# Side-chain mutations in a minibinder against a RES domain-containing protein

The target is a RES domain-containing protein from Alphaproteobacteria: MDADQPFFRFNPNAYVDEISFKRSQDVCELCRRASVWEYTGNIYTTSLRPTVCARCIAEDRLLGFLQDDLATLHDVDIFGAEISLAKEVLTRTPGVRCFNPFEWPVINGIPLAFMGYGDNAALINLPGVDEAIEEGFAGYRQESSLVPYALIFKQLDGDRYRVVVDLD

The starting design is an 87-residue minibinder: MRRFTTVDEGLRVHGGRLYYIYILRDEEDGELFRLTLHVLNDEEVEVSLTRIESPDDPFKRDNPRILTFEEVEELAEEMGVELPDYR

In silico complex, binder last:
Amino acid sequence: MDADQPFFRFNPNAYVDEISFKRSQDVCELCRRASVWEYTGNIYTTSLRPTVCARCIAEDRLLGFLQDDLATLHDVDIFGAEISLAKEVLTRTPGVRCFNPFEWPVINGIPLAFMGYGDNAALINLPGVDEAIEEGFAGYRQESSLVPYALIFKQLDGDRYRVVVDLD
Amino acid sequence: MRRFTTVDEGLRVHGGRLYYIYILRDEEDGELFRLTLHVLNDEEVEVSLTRIESPDDPFKRDNPRILTFEEVEELAEEMGVELPDYR
Repeated sequence: MDADQPFFRFNPNAYVDEISFKRSQDVCELCRRASVWEYTGNIYTTSLRPTVCARCIAEDRLLGFLQDDLATLHDVDIFGAEISLAKEVLTRTPGVRCFNPFEWPVINGIPLAFMGYGDNAALINLPGVDEAIEEGFAGYRQESSLVPYALIFKQLDGDRYRVVVDLD
Repeated sequence: MRRFTTVDEGLRVHGGRLYYIYILRDEEDGELFRLTLHVLNDEEVEVSLTRIESPDDPFKRDNPRILTFEEVEELAEEMGVELPDYR
């Protein structure tokens, strides 16, 4: 039973290498149960950061939890996607640690899935990722030293990749 | 009575809030606007129409107003646009 570890199709590696979650016995402030998987990414809010578990992110319980302001997991735009899918990314998908706001990649109306960062050798060696890196860095003169900061995205049901360059 | 064509539509989260975004072009002079809608509850929507130079302009919301869903529909009709899926 994976009730404590829901799958996130737009961030499928969320539990790997603490990309978005860590194991935790701390109580989730939203559901009042032990977190099991505690979210470690950014929470964009003016209030104190709550302890939030993966279950509550999957159920969109963070949005609207803070009375006067909502708390969100992302600081991104999504254009050109089917609205229900974009909403799933923004409200029910763990956030992506990044330095700057960015536009979430979309192909044919479907948001891509965040796979991880350019410092992950297993990711950068996958077929098609090297082409996506070249395309994402086409406007930059500092090539190889910037790859660790790349955000790597993949089509849900395809073999295409896109890279977002996230510089400090 | 200003009439607009929808150039693009999307979603954005900012300051802990979810906004539906429509990029509009004024049909007479070609100026661009960002229409943002943030659903407050079962009855009300915070709405703002902001003149922009580019869709990439910083996210700002001019003179936000609270409208009912019916008032949003009336606004859309006056502007000549459809606002699907904002709720």

The site comprises a target loop, which carries Asp75, Asp77, Ile78 and Phe79, and a helical surface formed by Ile83, Ala86, Lys87 and Leu90. The binder's first strand lies along the loop, and side chains from its first two strands reach the helical surface. All structures and outcomes here are predicted, and none rests on a binding measurement. Each round mutates the parent sequence, meaning the best design so far.

## Round 1: Position 9

The binder receives methionine in place of Glu9, a first-strand residue that grazes target Phe79 and Gly80. This yields a binder predicted to grip the target about as firmly as the parent sequence, which stays unchanged. Met9 forms a backbone hydrogen bond with target Gly80, an interaction that does not require methionine.

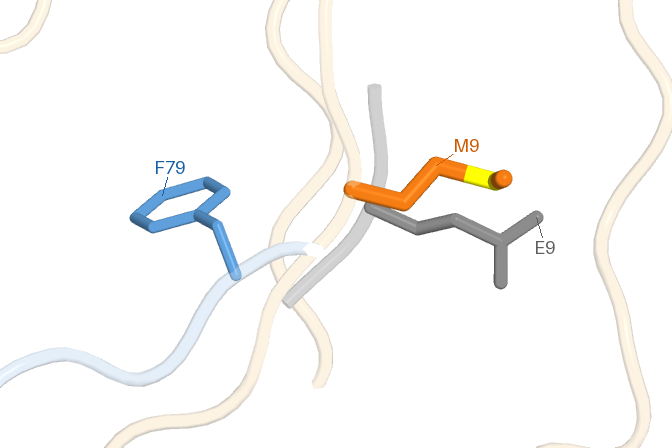
Methionine (orange) in place of binder Glu9 (gray), with target Phe79 (blue). Only one of the repeated predictions is pictured each time, with dashes for its possible hydrogen bonds; some don't hold up in repeat predictions, and the text doesn't count them.

## Round 2: Position 65

This round puts glutamate in place of Arg65, on the fifth strand and without lasting target contact. With the parent sequence as the baseline, predicted affinity stays about level, and the mutation is not kept. Glu65 also makes no stable contact, which probably explains why reversing the charge matters little.

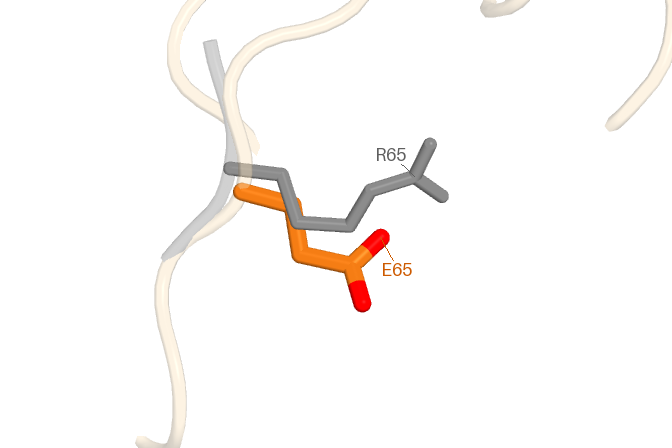
Glutamate in place of binder Arg65, with no target residue near enough to draw.

## Round 3: Position 11

Valine is tried in place of Leu11, which hydrogen-bonds backbone to backbone with target Ile78 and rests against Ile83, Ala86, Lys87 and Leu90. If this mutation is made, binding is expected to be poorer, so leucine stays. No reliable bound arrangement emerges. Valine may be too short to reach across the helical surface.

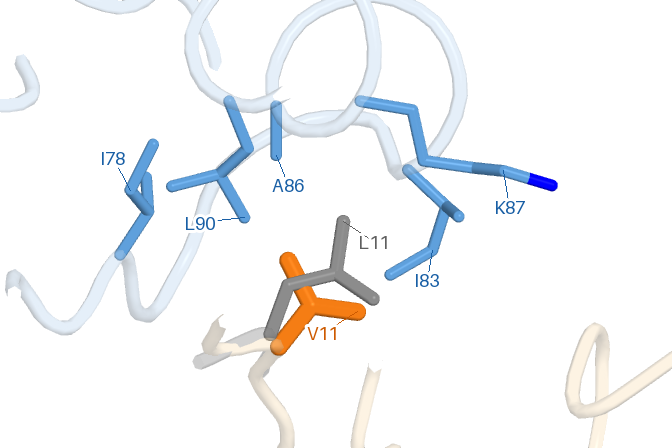
Valine in place of binder Leu11, with target Ile78, Ile83, Ala86, Lys87 and Leu90.

## Round 4: Position 8

The first strand takes tyrosine in place of Asp8, which lies against target Phe79. The resulting binder is predicted to hold the target less firmly than the parent sequence and is dropped. It cannot be placed on the target with confidence, so crowding by the larger ring is only a possibility.

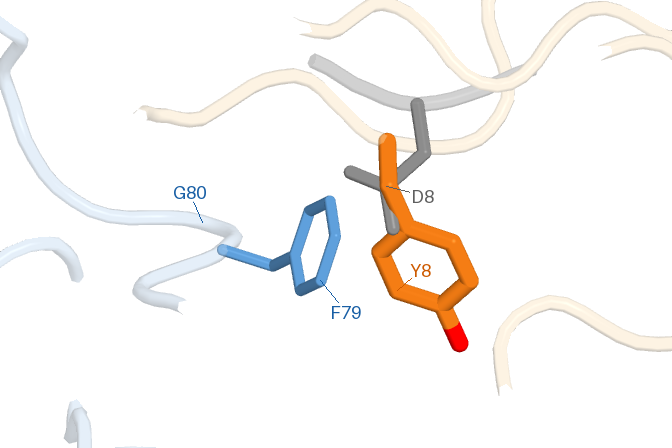
Tyrosine in place of binder Asp8, with target Phe79 and Gly80.

## Round 5: Position 12

The mutation is leucine in place of Arg12, which forms salt bridges with target Asp75 and Asp77. Computed affinity remains near that of the parent sequence, and arginine stays. The binder adopts a different pose, with Leu12 against target Phe79. This hydrophobic contact may offset the lost salt bridges.

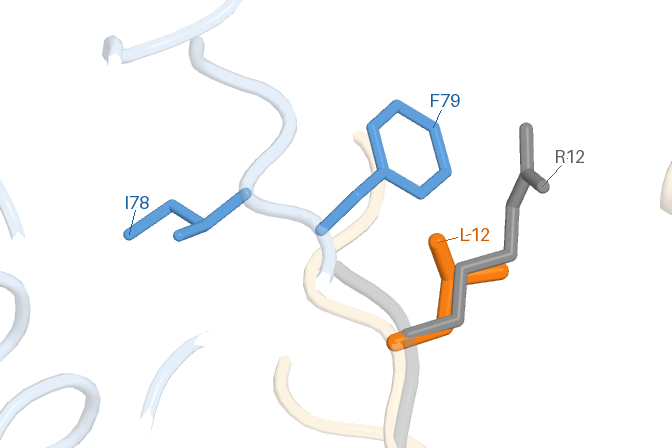
Leucine in place of binder Arg12, with the old binder laid onto the new pose beside target Ile78 and Phe79.

## Round 6: Position 84

A loop near the binder's C-terminus receives methionine in place of Pro84, which has no persistent target contact. With this mutation, binding is predicted to be far better, and the variant becomes the parent sequence.

Met84 packs against target Ile83, while binder Asp85 loses its contact there. Covering isoleucine with a flexible, nonpolar side chain instead of a charged one plausibly explains the gain, although removing proline may also free the loop. Binder Asp8 now sits near target Glu103, a potentially repulsive pairing.

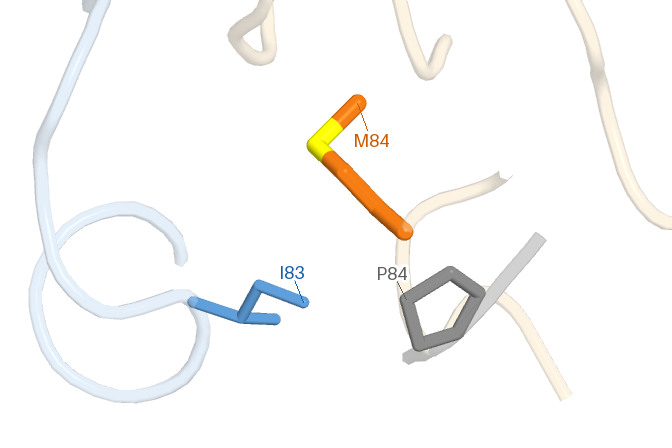
Methionine in place of binder Pro84, with target Ile83.

## Round 7: Position 11

This round tests isoleucine in place of Leu11, which contacts target Ile83, Ala86, Lys87 and Leu90. The modelled binder grips less firmly than the parent sequence and is set aside. Ile11 keeps the backbone bond to target Ile78 but no longer reaches Ile83. Because the two side chains are isomers, the branching position seems to matter.

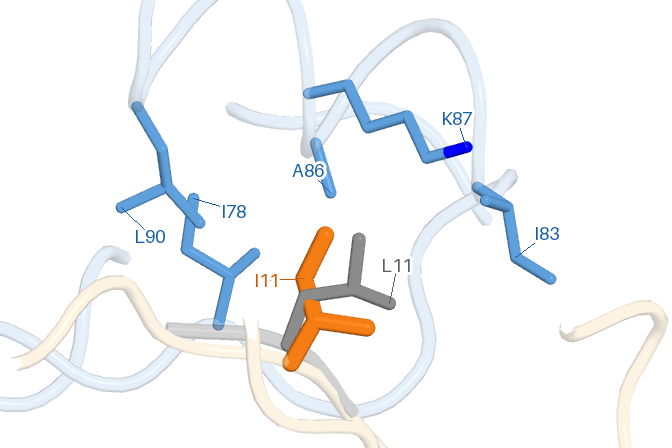
Isoleucine in place of binder Leu11, with target Ile78, Ile83, Ala86, Lys87 and Leu90.

## Round 8: Position 13

The first strand takes threonine in place of Val13, which touches target Leu90. Relative to the parent sequence, this lowers predicted affinity, and valine stays.

Thr13 contacts target Thr72 and Leu90 and hydrogen-bonds to the backbones of His74 and Val76. Elsewhere, binder Leu18 leaves target Lys87, and binder Ile23 leaves target Phe79. The new bonds may not repay this lost packing and the cost of drawing a hydroxyl out of water.

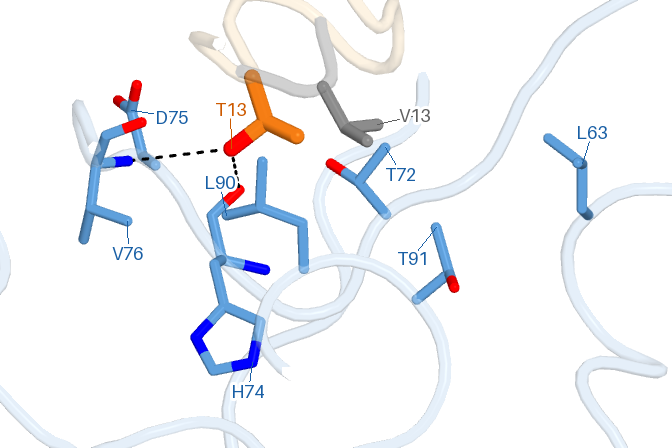
Threonine in place of binder Val13, with target residues including Thr72, His74, Val76 and Leu90.

## Round 9: Position 23

Phenylalanine is tried in place of Ile23, a second-strand residue resting on target Phe79. If it is introduced, binding is expected to be much poorer, so isoleucine stays. Phe23 still meets Phe79, but binder Glu9 loses its backbone bond to target Gly80, and binder Arg12 its salt bridge to target Asp75. The bulkier ring may displace the first strand.

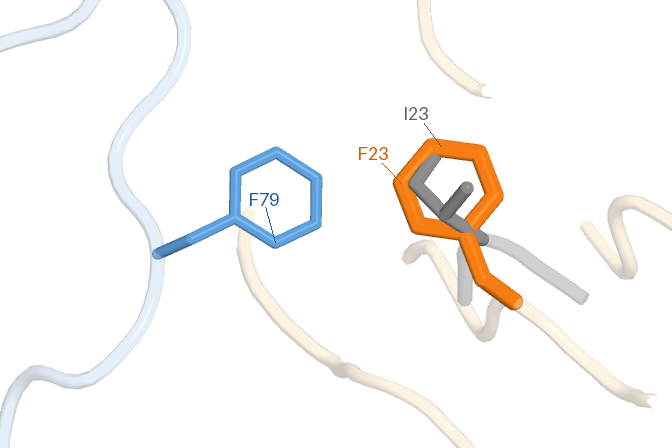
Phenylalanine in place of binder Ile23, with target Phe79.

## Round 10: Position 11

The mutation is phenylalanine in place of Leu11, which faces the target's helical surface. It yields a binder predicted to grip far less firmly than the parent sequence, and is discarded. Phe11 retains the backbone bond and adds packing with target Ile78, but loses Lys87. Together with valine and isoleucine, this suggests that leucine's shape counts for more than hydrophobicity alone.

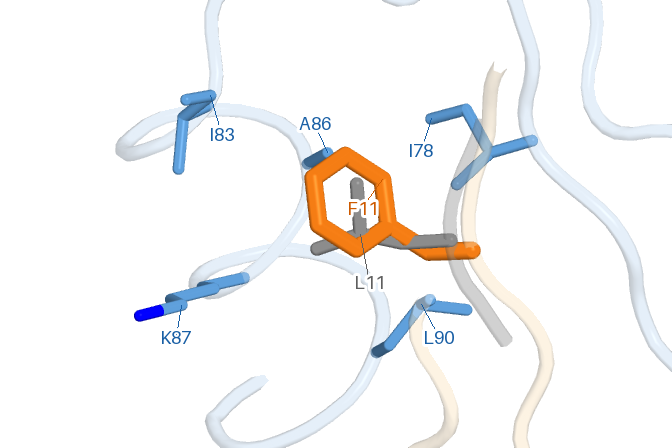
Phenylalanine in place of binder Leu11, with target Ile78, Ile83, Ala86, Lys87 and Leu90.

## Round 11: Positions 10, 11 and 13

This round combines leucine in place of Gly10, phenylalanine in place of Leu11 and tyrosine in place of Val13. The original residues respectively skim target Ile78 and Phe79, cover the helical surface, and touch Leu90. Against the parent sequence, computed affinity falls sharply, and none is kept. No dependable pose emerges. Phe11 is damaging alone and could suffice, so the other mutations' effects are unresolved.

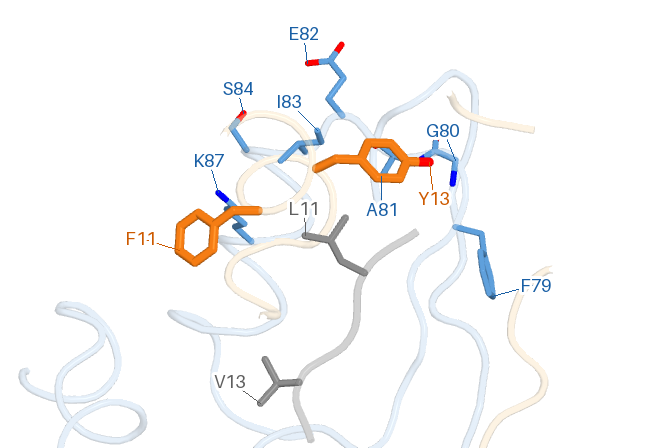
Phenylalanine in place of binder Leu11 and tyrosine in place of Val13, laid onto the earlier design's pose, with target residues including Phe79, Ile83 and Lys87.

## Round 12: Positions 9, 13 and 84

The binder receives alanine in place of Glu9, threonine in place of Val13 and alanine in place of Met84. The originals contact target Gly80, Leu90 and Ile83, respectively. With these mutations, binding is predicted to be far poorer, and the parent sequence stands.

Thr13 adds hydrogen bonds to the target loop, but Ala9 lacks the backbone bond to target Gly80. Ala84 scarcely reaches target Ile83, which also loses binder Tyr20. Uncovering Ile83 is a plausible contributor, though this round cannot apportion the loss.

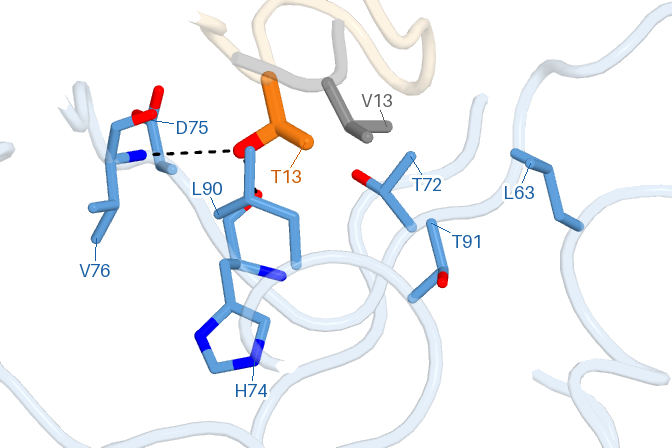
Threonine in place of binder Val13, with target residues including Thr72, His74, Val76 and Leu90.

## Round 13: Positions 13, 17 and 38

The mutations are threonine in place of Val13, lysine in place of Arg17 and tyrosine in place of His38. Val13 touches target Leu90, second-strand Arg17 brushes target Gln67, and third-strand His38 makes no lasting contact. The resulting binder is predicted to grip more firmly than the parent sequence and replaces it.

Thr13 rests against target Thr72 and Leu90, Lys17 grazes target Leu63, and Tyr38 has no stable partner. Binder Leu18 gains contact with target Leu90, which may help. Since Thr13 alone is unfavorable, the contacts do not clearly explain the gain, and no single mutation can be credited.

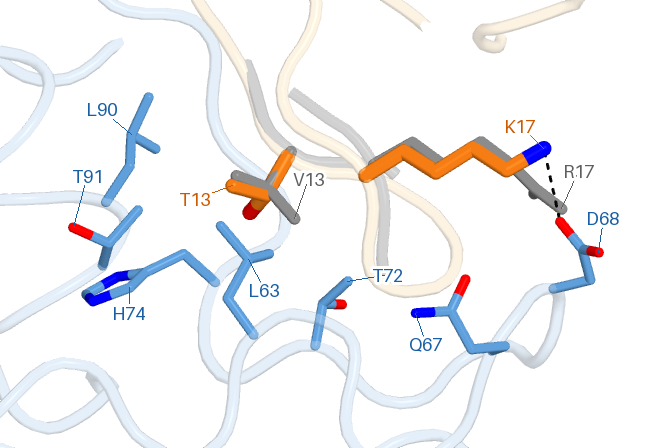
Threonine in place of binder Val13 and lysine in place of Arg17, with target residues including Leu63, Gln67, Thr72 and Leu90.

## Round 14: Position 12

Histidine is tried in place of Arg12, which pairs with target Asp75 and Asp77 and lies along Val76. With the parent sequence as the baseline, predicted affinity drops steeply, so arginine stays. His12 hydrogen-bonds to target Asp77, but the salt bridges disappear, and binder Ile23 leaves target Phe79. Shorter and mostly neutral, histidine probably cannot match arginine in this pose.

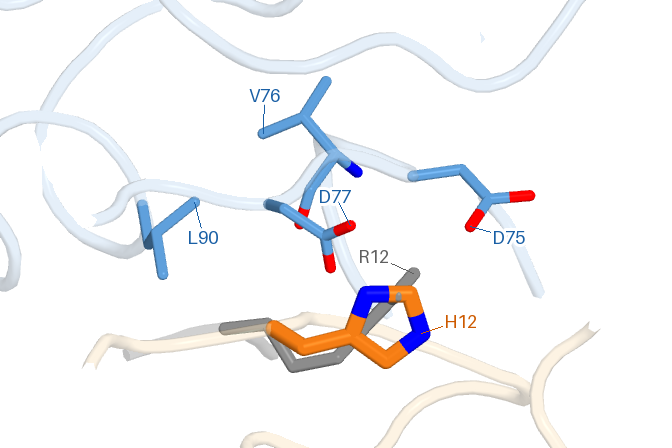
Histidine in place of binder Arg12, with target Asp75, Val76, Asp77 and Leu90.

## Round 15: Positions 12, 15 and 23

This round combines tyrosine in place of Arg12, lysine in place of Gly15 and tyrosine in place of Ile23. Arg12 bridges the target aspartates, loop residue Gly15 skims target Leu70, Ala71 and Thr72, and Ile23 meets target Phe79. If all are made, binding is expected to be much poorer, and none is kept.

Tyr12 lies against target Asp77 without salt bridges, Lys15 only brushes target Asp75, and Tyr23 retains the Phe79 contact. Lost charge pairing and extra bulk at position 23 may both contribute.

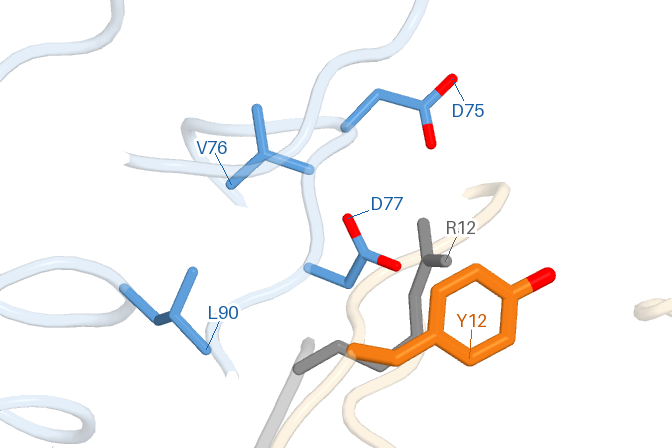
Tyrosine in place of binder Arg12, with target Asp75, Val76, Asp77 and Leu90.

## The resulting design and the target's preferences

The best design overall comes from round 13: MRRFTTVDEGLRTHGGKLYYIYILRDEEDGELFRLTLYVLNDEEVEVSLTRIESPDDPFKRDNPRILTFEEVEELAEEMGVELMDYR

It carries Met84 from round 6 together with Thr13, Lys17 and Tyr38. Its interface is confidently modelled, and its predicted binding is far better than the starting design's.

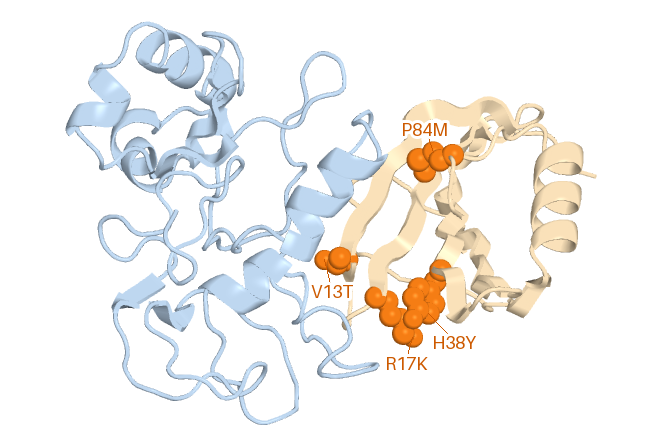
The final complex, with the target pale blue, the binder pale orange and side chains that differ from the start as orange spheres.

The predictions favor a first strand that bonds through its backbone at positions 9 and 11 to target Gly80 and Ile78. They favor hydrophobic cover for the helical surface, with binder Leu11 at the center, Met84 on target Ile83, and binder Leu18 and Tyr20 alongside. In this pose, target Asp75 and Asp77 are best served by arginine at position 12, and target Phe79 by isoleucine at position 23. Position 13 accommodates a small branched residue, with threonine favored only in company with Lys17 and Tyr38.

The predictions disfavor β-branched or aromatic replacements for binder Leu11, rings at positions 8, 12 and 23, and mutations that add hydrogen bonds at the expense of existing packing.